Student: The target is a type II secretion system F family protein from the Terrabacteria group, possibly just one domain of it. The binder is an 81-residue minibinder.

Target: MQVTAEELRDWTRDFYNVLMEPNGSSLLDLFSSTIAKQPNHHFQRVLMEVRDALMAGHSLSGAMSQHPDVFNATYITIIRYGEIYGEVDLTLQRFLERPEDMQPRCQVRPPQ

Starting binder: SLGFLALLDKEQAKAIVRLLGENVGKLDADEAAAALDEAFKELNVTDPERRAVIKREAVKDFVEEPELLKPQYAHQKAREQ

A model of the two together, with the target as the first chain:
Amino acid sequence: MQVTAEELRDWTRDFYNVLMEPNGSSLLDLFSSTIAKQPNHHFQRVLMEVRDALMAGHSLSGAMSQHPDVFNATYITIIRYGEIYGEVDLTLQRFLERPEDMQPRCQVRPPQ
Amino acid sequence: SLGFLALLDKEQAKAIVRLLGENVGKLDADEAAAALDEAFKELNVTDPERRAVIKREAVKDFVEEPELLKPQYAHQKAREQ
Repeated sequence: MQVTAEELRDWTRDFYNVLMEPNGSSLLDLFSSTIAKQPNHHFQRVLMEVRDALMAGHSLSGAMSQHPDVFNATYITIIRYGEIYGEVDLTLQRFLERPEDMQPRCQVRPPQ
Repeated sequence: SLGFLALLDKEQAKAIVRLLGENVGKLDADEAAAALDEAFKELNVTDPERRAVIKREAVKDFVEEPELLKPQYAHQKAREQ
């Protein structure tokens, strides 16, 4: 089942919101808390694989790069910048301000 | 990579980036591993599985790709002022 741009945006907002709440949880734990909420089973499975990769010590951008049908190159590049500067929350905020950057897979050229 | 930071909360991650960033070029792999073990006690990083993954990946980055630590450490210092 393909992940839609709306589903990715909704998840990105959920993840941003959990990151912004004051708590002593790791990024892995906060990421993990978003998974069960996903109604799309393929998306839930993708997020579980990303979670497992984070647990193994892989970066978020690296884990996401294994699922290009969900996370496009723009998404991954921007997450990578957030990781380098410790600003993943600001990275997610940027996506929420520009949802057109969240195309989950290669699309045929849009109609004019 | 810096993927090990995802296993830490924000305060733990800041402390470990500071520890490693201050010591780039000053510690070998064994000394860095020992410093991390001490930091885990002070920071209440208690899960032995997470400690093992963090230590392996952080020492790898510290020895093999220390340039990954410098931008984040410098950025943290600038924001603290």

Where do they meet?

Tutor: The site spans three target stretches: Gly24 to Asp29, Leu54 to Ser59, and Glu83 to Asp89. The binder's first helix and the following loop lie against the first, its fourth helix reaches the first and second, and its fifth covers the third. All structures and binding effects here are computed, not measured.

Student: What does Glu49→Asp do to the starting binder?

Tutor: Affinity is expected to stay about the same. Neither acid makes a steady target contact from this spot in the fourth helix. Binder Ser1 loses its backbone hydrogen bond to target Arg80, apparently at little cost. The start remains the running best.

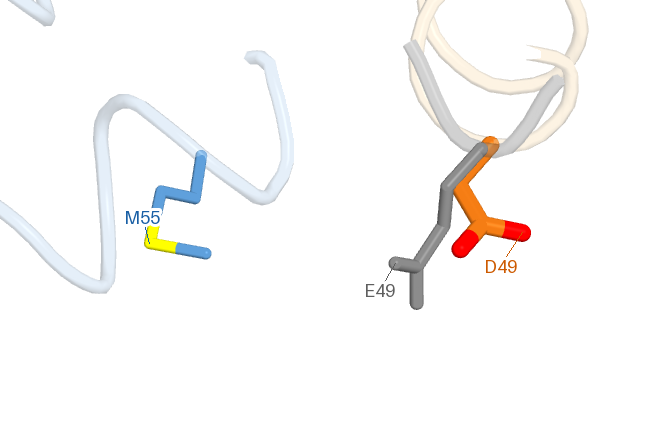
Glu49→Asp near target Met55, with the old side chain gray, the new one orange and target residues blue. Only one of the repeated predictions is pictured each time, with dashes for its possible hydrogen bonds; only those that persist from model to model count as bonds in the text.

Student: And Asp9→Leu?

Tutor: It is expected to reduce affinity greatly. Binder Asp9 sits in a loop against target Gly24 and Ser25, and a larger, greasy side chain may suit that small polar patch poorly. The variant has no reliable predicted placement, so its contacts are unknown.

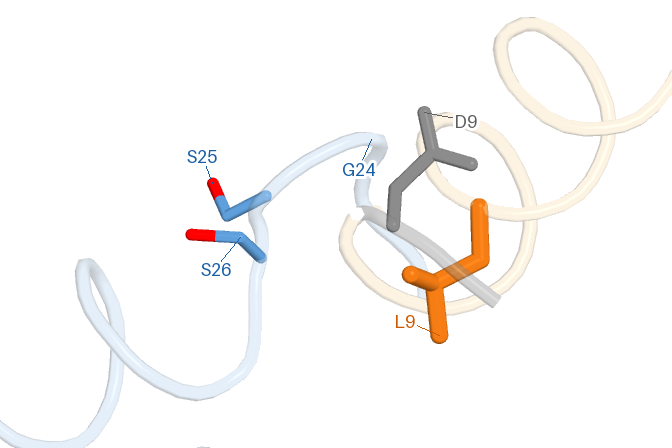
Asp9→Leu, overlaid on the earlier pose, with target Gly24, Ser25 and Ser26.

Student: What about Arg56→Met?

Tutor: Little change in affinity is predicted. Binder Arg56, in the fourth helix, donates a hydrogen bond to the backbone of target Ala56, which methionine cannot do. The Ser1 bond also goes, while binder Lys10 gains one to the backbone of target Leu19, perhaps compensating.

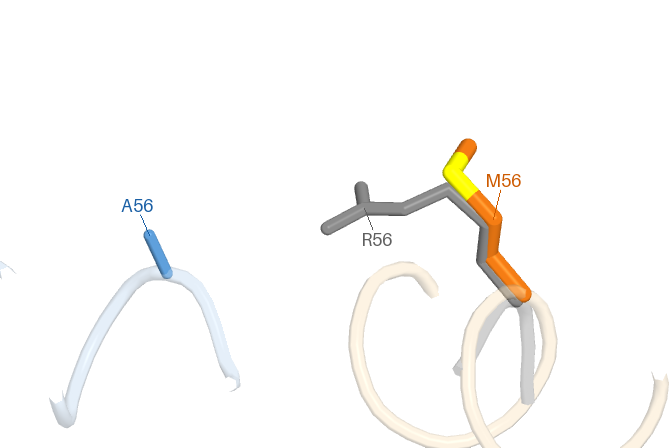
Arg56→Met beside target Ala56.

Student: How does Leu2→Pro/Asp9→Glu fare?

Tutor: The pair is expected to reduce affinity sharply, and again the binder cannot be placed with confidence. Its Leu2 only grazes target Glu83 beforehand. Proline may constrain that end of the chain, or glutamate may be too long for the Gly24 and Ser25 patch; the effects cannot be separated.

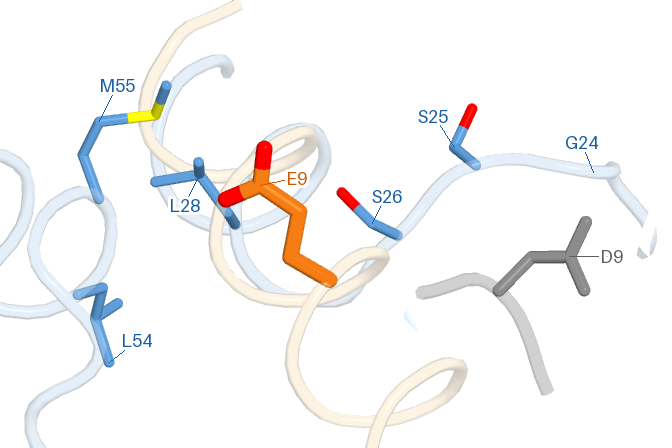
Asp9→Glu, overlaid on the earlier pose, with target residues including Gly24, Ser25 and Ser26.

Student: What happens with Leu7→Lys?

Tutor: Expect a large reduction in affinity. Leu7, in the binder's first helix, rests against target Leu28. Lysine instead lies against target Met55 and hydrogen-bonds to its backbone. Binder Arg50 also loses its hydrogen bond to target Ser26 and its salt bridge with Asp29, and the Ser1 bond goes. Hydrophobic contact here probably helps seat the neighbouring polar pairs.

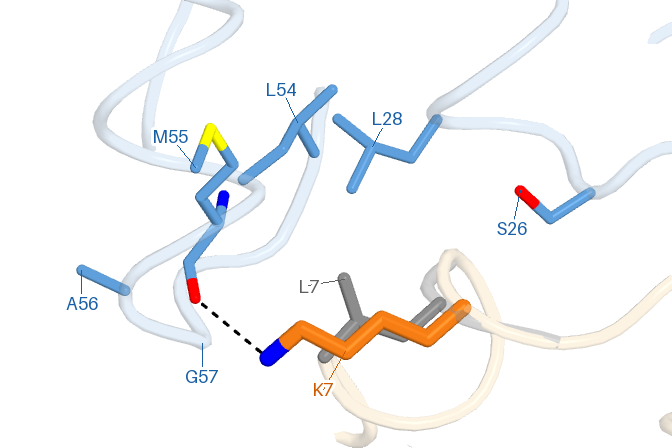
Leu7→Lys among target residues including Leu28 and Met55.

Student: And Asp9→Thr/Leu69→Ile?

Tutor: Together they are expected to enhance affinity, and this variant becomes the running best. Binder Thr9 keeps the contact with target Gly24 and Ser25, while position 69, in the fifth helix, has no steady target contact either way. The Ser1 bond is lost. A short, uncharged polar residue plausibly suits the patch, but neither edit can take sole credit.

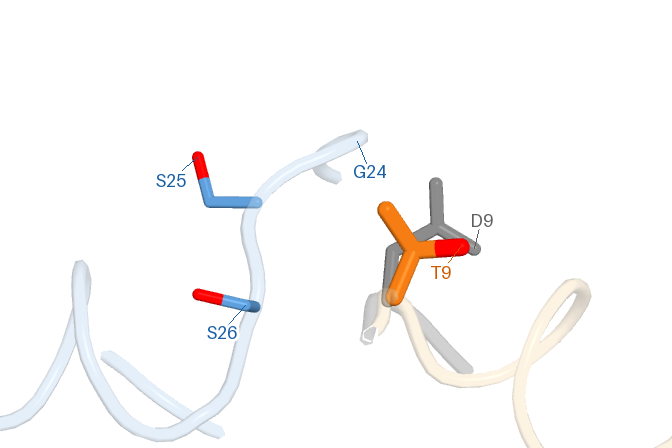
Asp9→Thr against target Gly24, Ser25 and Ser26.

Student: On that background, what does Ser1→Gln/Arg50→Ser do?

Tutor: It is expected to reduce affinity substantially. Binder position 1 barely reaches the target with either residue, but Ser50 forfeits arginine's links to target Ser26 and Asp29. The binder shifts, losing side-chain packing on target Leu27, Leu28 and Met55 and settling against Leu54, Glu83 and Ile84. Arg50 may anchor the pose, though it is not changed alone.

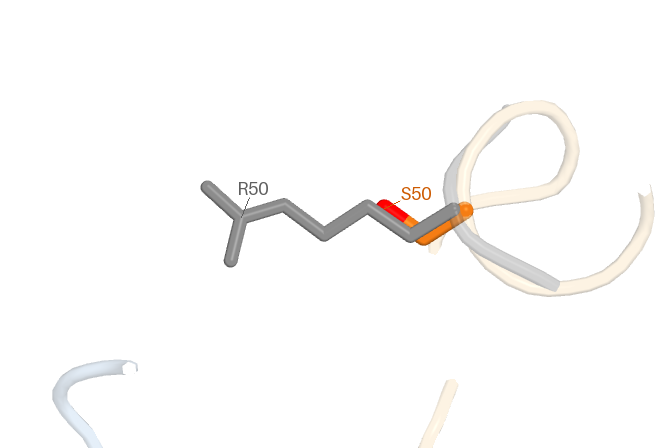
Arg50→Ser, with the old binder overlaid on the new pose and no target residue close enough to draw.

Student: What about Gly3→Asp/His75→Arg?

Tutor: A steep fall in affinity is predicted. Asp3, in the binder's first helix, presses on target His58 and Ser59, which glycine only brushes. In the fifth helix, His75 lies against target Tyr85 and Glu87 and hydrogen-bonds to the latter, whereas arginine merely grazes Tyr85. Binder Gln72 also leaves Tyr85, though Glu49 and Arg50 reach target Met55. Either crowding at position 3 or losing histidine's fit could be responsible.

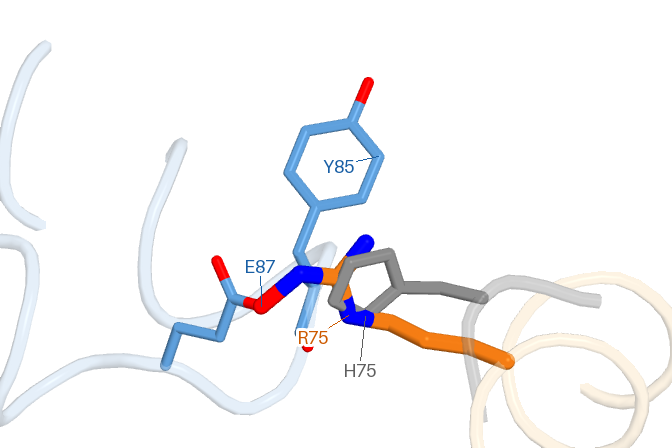
His75→Arg beside target Tyr85 and Glu87.

Student: And Ala74→Glu?

Tutor: This edit is expected to enhance affinity and joins the running best. Neither residue makes steady contact with the target from this position in the binder's fifth helix, so the contacts do not explain the gain.

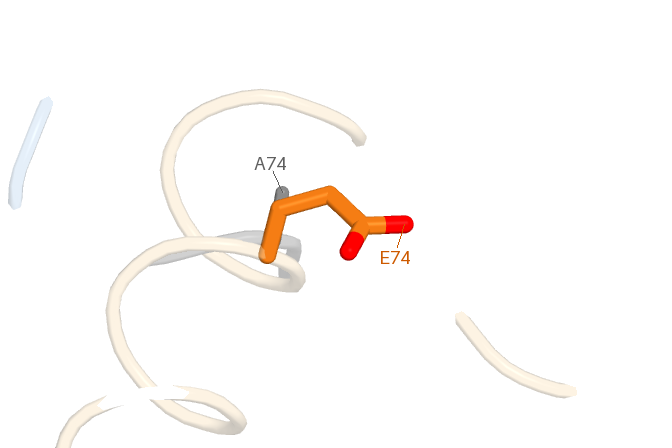
Ala74→Glu, with no target residue close enough to draw.

Student: How does Phe4→Ile compare?

Tutor: It is expected to reduce affinity. Both side chains, in the binder's first helix, only skim target Gly57, and binder Ser1 even gains a hydrogen bond to that glycine's backbone. The ring may support the binder's own packing, but the interface offers no clear reason.

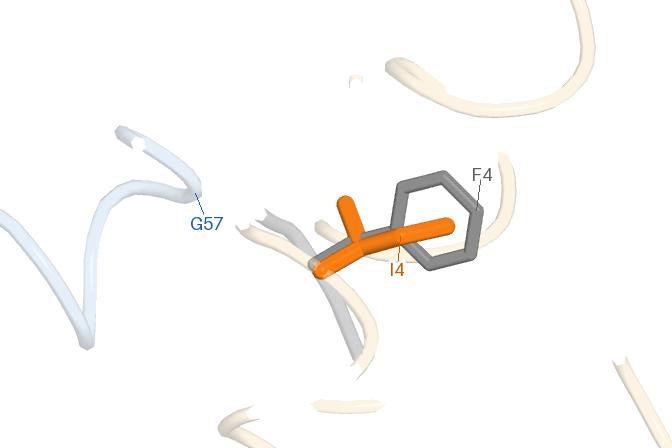
Phe4→Ile near target Gly57.

Student: What about Phe4→Asn/Gln72→Asn?

Tutor: Lower affinity is expected. Binder Asn4 still hardly meets target Gly57. In the fifth helix, Gln72 lies against target Tyr85 and Gly86; the shorter asparagine gives that up and makes a backbone-to-backbone hydrogen bond with Ile84. Either edit could carry the cost.

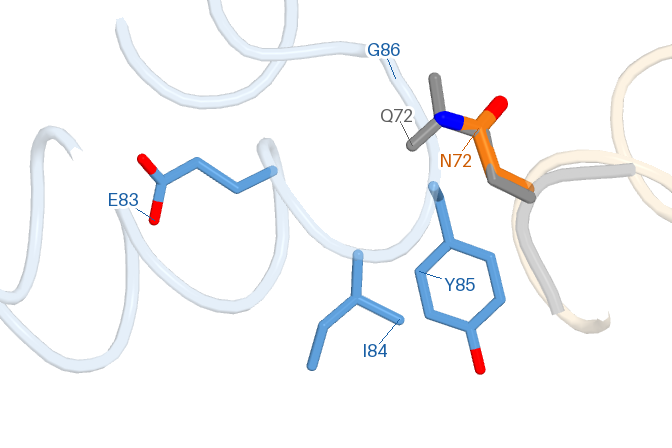
Gln72→Asn beside target Glu83, Ile84, Tyr85 and Gly86.

Student: And Val53→Phe/Gln72→Phe?

Tutor: These are expected to reduce affinity markedly. Val53, in the binder's fourth helix, touches target Ala56, and phenylalanine extends to Gly57. Binder Phe72 keeps the contact with target Tyr85 and Gly86 and adds a backbone bond to Ile84, while binder Pro71 and Gln76 also engage Tyr85. However, binder Leu7 leaves target Met55, and binder Arg56 loses its bond to target Ala56. The added bulk may pry that region apart.

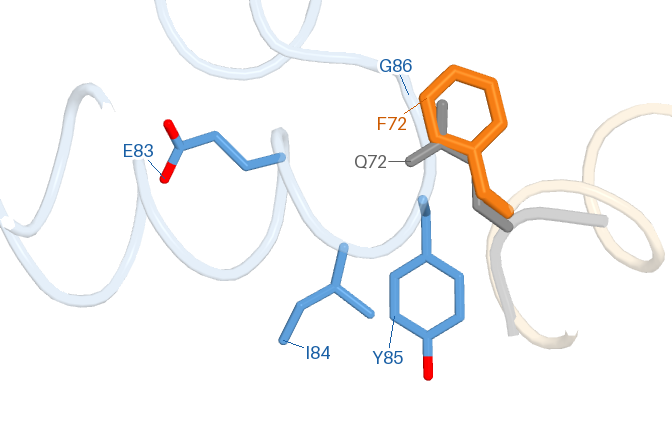
Gln72→Phe beside target Glu83, Ile84, Tyr85 and Gly86.

Student: What does Pro71→Glu do?

Tutor: Predicted affinity barely moves, so the edit is not kept. Pro71, in the binder's fifth helix, rests on target Ile84; glutamate instead touches and hydrogen-bonds to Tyr85. Binder Ser1, Glu57 and Gln72 gain contacts with target Arg80, Gly57 and Glu83, respectively. More contacts need not mean a better design.

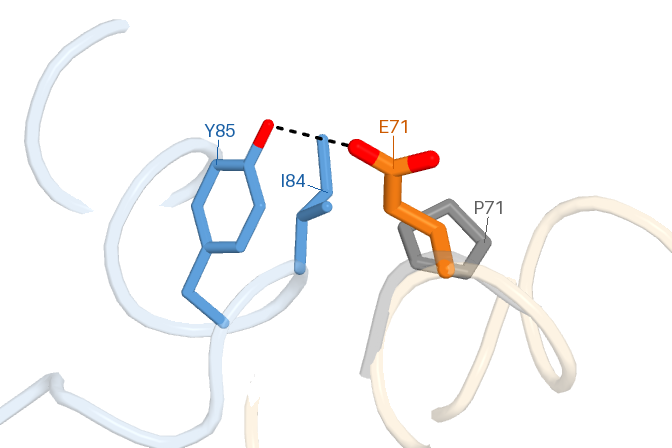
Pro71→Glu beside target Ile84 and Tyr85.

Student: How about Ala6→Asp/Leu7→Ile?

Tutor: The combination is expected to reduce affinity. Binder Asp6 retains alanine's backbone hydrogen bonds with target Leu27 and Leu28 and its packing on Leu27. It also reaches Leu54, but brings a negative charge near target Glu83. Binder Ile7 keeps target Leu28 and loses Met55, and Arg50 loses its bond to target Ser26. Repulsion and poorer packing are both plausible causes.

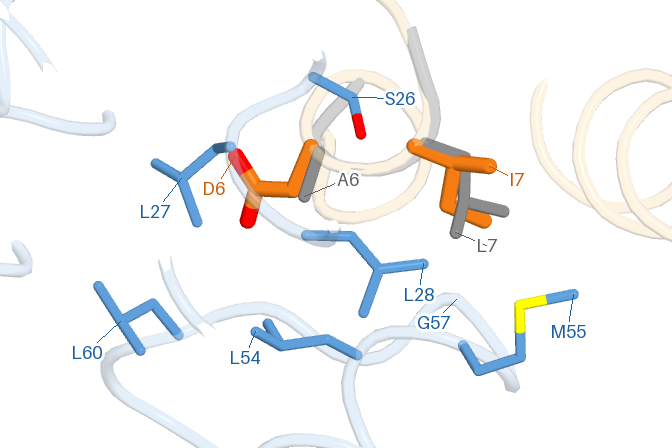
Ala6→Asp/Leu7→Ile among target residues including Leu27, Leu28, Leu54 and Met55.

Student: And Phe4→Asn alone?

Tutor: A reduction in affinity is predicted, even though binder Asn4 now touches target Gly57 and hydrogen-bonds to the backbone of Leu54, and binder Ser1 meets target Ser59. As with isoleucine, losing the ring may matter more than any new contact. This edit could also account for the earlier loss alongside Gln72→Asn.

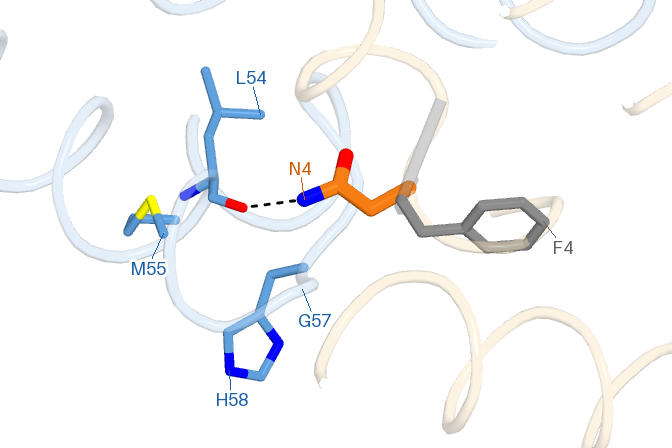
Phe4→Asn near target Leu54, Met55, Gly57 and His58.

Student: What about Thr9→Asn?

Tutor: Affinity is expected to hold roughly steady, and threonine stays. Binder Asn9 keeps the contact with target Gly24 and Ser25 and adds a hydrogen bond to the Gly24 backbone. That fits a preference for short polar side chains here.

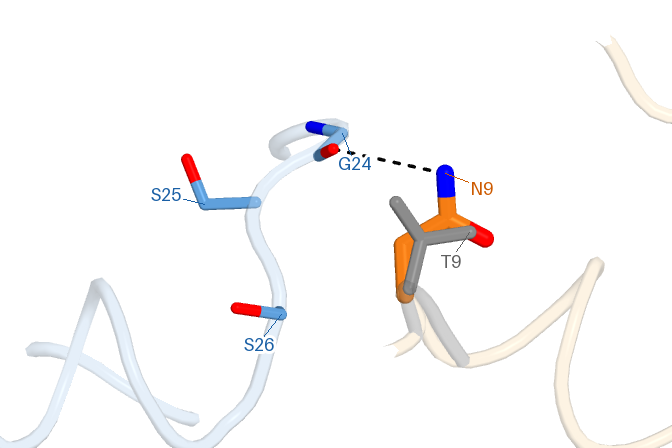
Thr9→Asn against target Gly24, Ser25 and Ser26.

Student: And Lys10→Leu?

Tutor: This is expected to reduce affinity. In the running best, Lys10 in the binder's second helix forms a salt bridge with target Asp89. Leucine has no charge and makes no steady contact, so the missing ion pair is the likely cause.

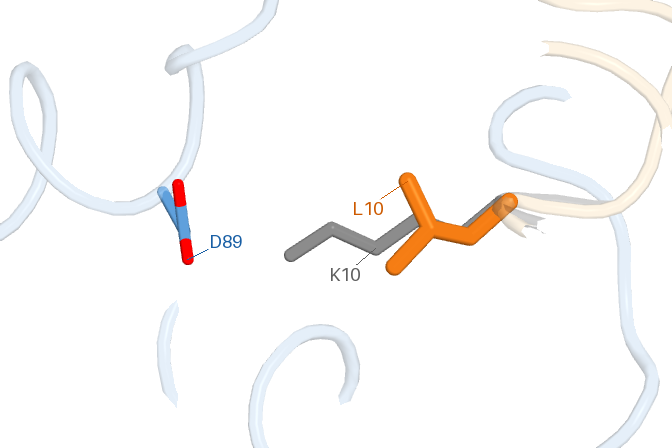
Lys10→Leu near target Asp89.

Student: What does Val53→Ile do?

Tutor: No appreciable change in affinity is expected, and valine stays. Both binder residues rest on target Ala56, so there seems to be room for an extra carbon but no reward for it.

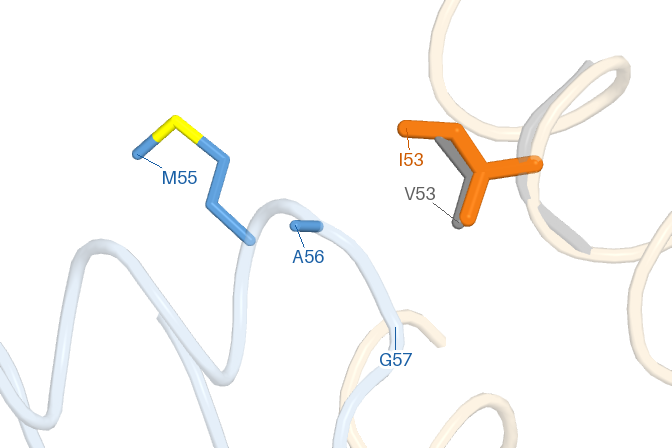
Val53→Ile beside target Met55, Ala56 and Gly57.

Student: And Pro71→Glu/Glu74→Lys?

Tutor: Expected affinity is about unchanged, and neither edit is kept. Binder Glu71 again trades target Ile84 for Tyr85, while Gln72 bonds to the target backbone at Glu83 and Ile84, and Ser1 to target Arg80. Binder Lys74 has no steady target contact. Since Pro71→Glu alone is also neutral, position 74 does not appear to need a negative charge.

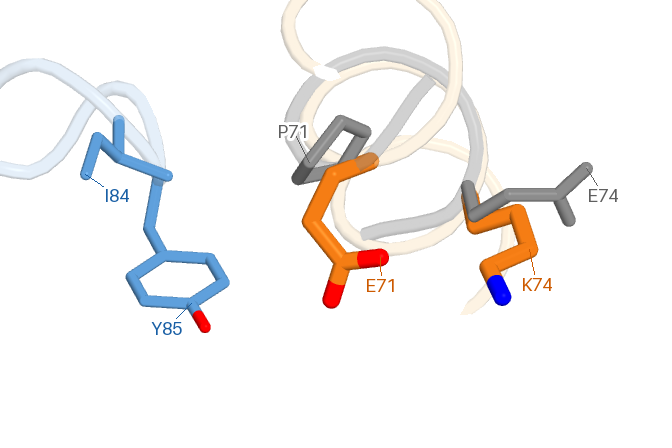
Pro71→Glu/Glu74→Lys, with target Ile84 and Tyr85.

Student: Which design is best overall?

Tutor: The one carrying Asp9→Thr/Leu69→Ile/Ala74→Glu. These edits are expected to enhance affinity greatly over the start, and the interface is confidently predicted.

Final binder: SLGFLALLTKEQAKAIVRLLGENVGKLDADEAAAALDEAFKELNVTDPERRAVIKREAVKDFVEEPELIKPQYEHQKAREQ

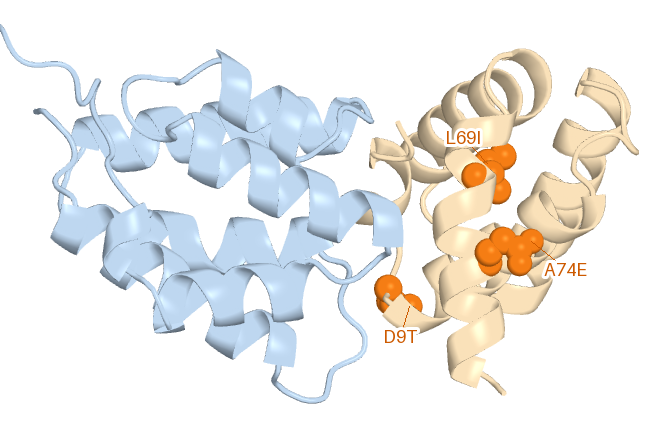
The final complex, with the target pale blue, the binder pale orange and side chains differing from the start as orange spheres.

Student: So what does this target want from a binder?

Tutor: The predictions favor alanine at binder position 6, with its backbone bonded to target Leu27 and Leu28, leucine at 7 against target Leu28 and Met55, and a short polar residue at 9 against target Gly24 and Ser25. Phenylalanine is preferred at 4, despite its slight contact, and valine or isoleucine suits 53.

Around these, they favor binder Lys10 paired with target Asp89, Arg50 with target Ser26 and Asp29, and Gln72, His75 and Arg79 along target Tyr85 to Glu87. Support for Arg50, Gln72 and His75 comes from paired edits, and Arg79 is never varied. Binder positions 49, 56 and 71 tolerate the changes tried.

They disfavor lysine at 7, leucine at 9 or 10 and, less certainly, glutamate at 9, an acid at 3 or 6, and aromatic bulk at 53 and 72 together. A new hydrogen bond is no guarantee of better predicted affinity, especially when existing packing or a salt bridge is lost.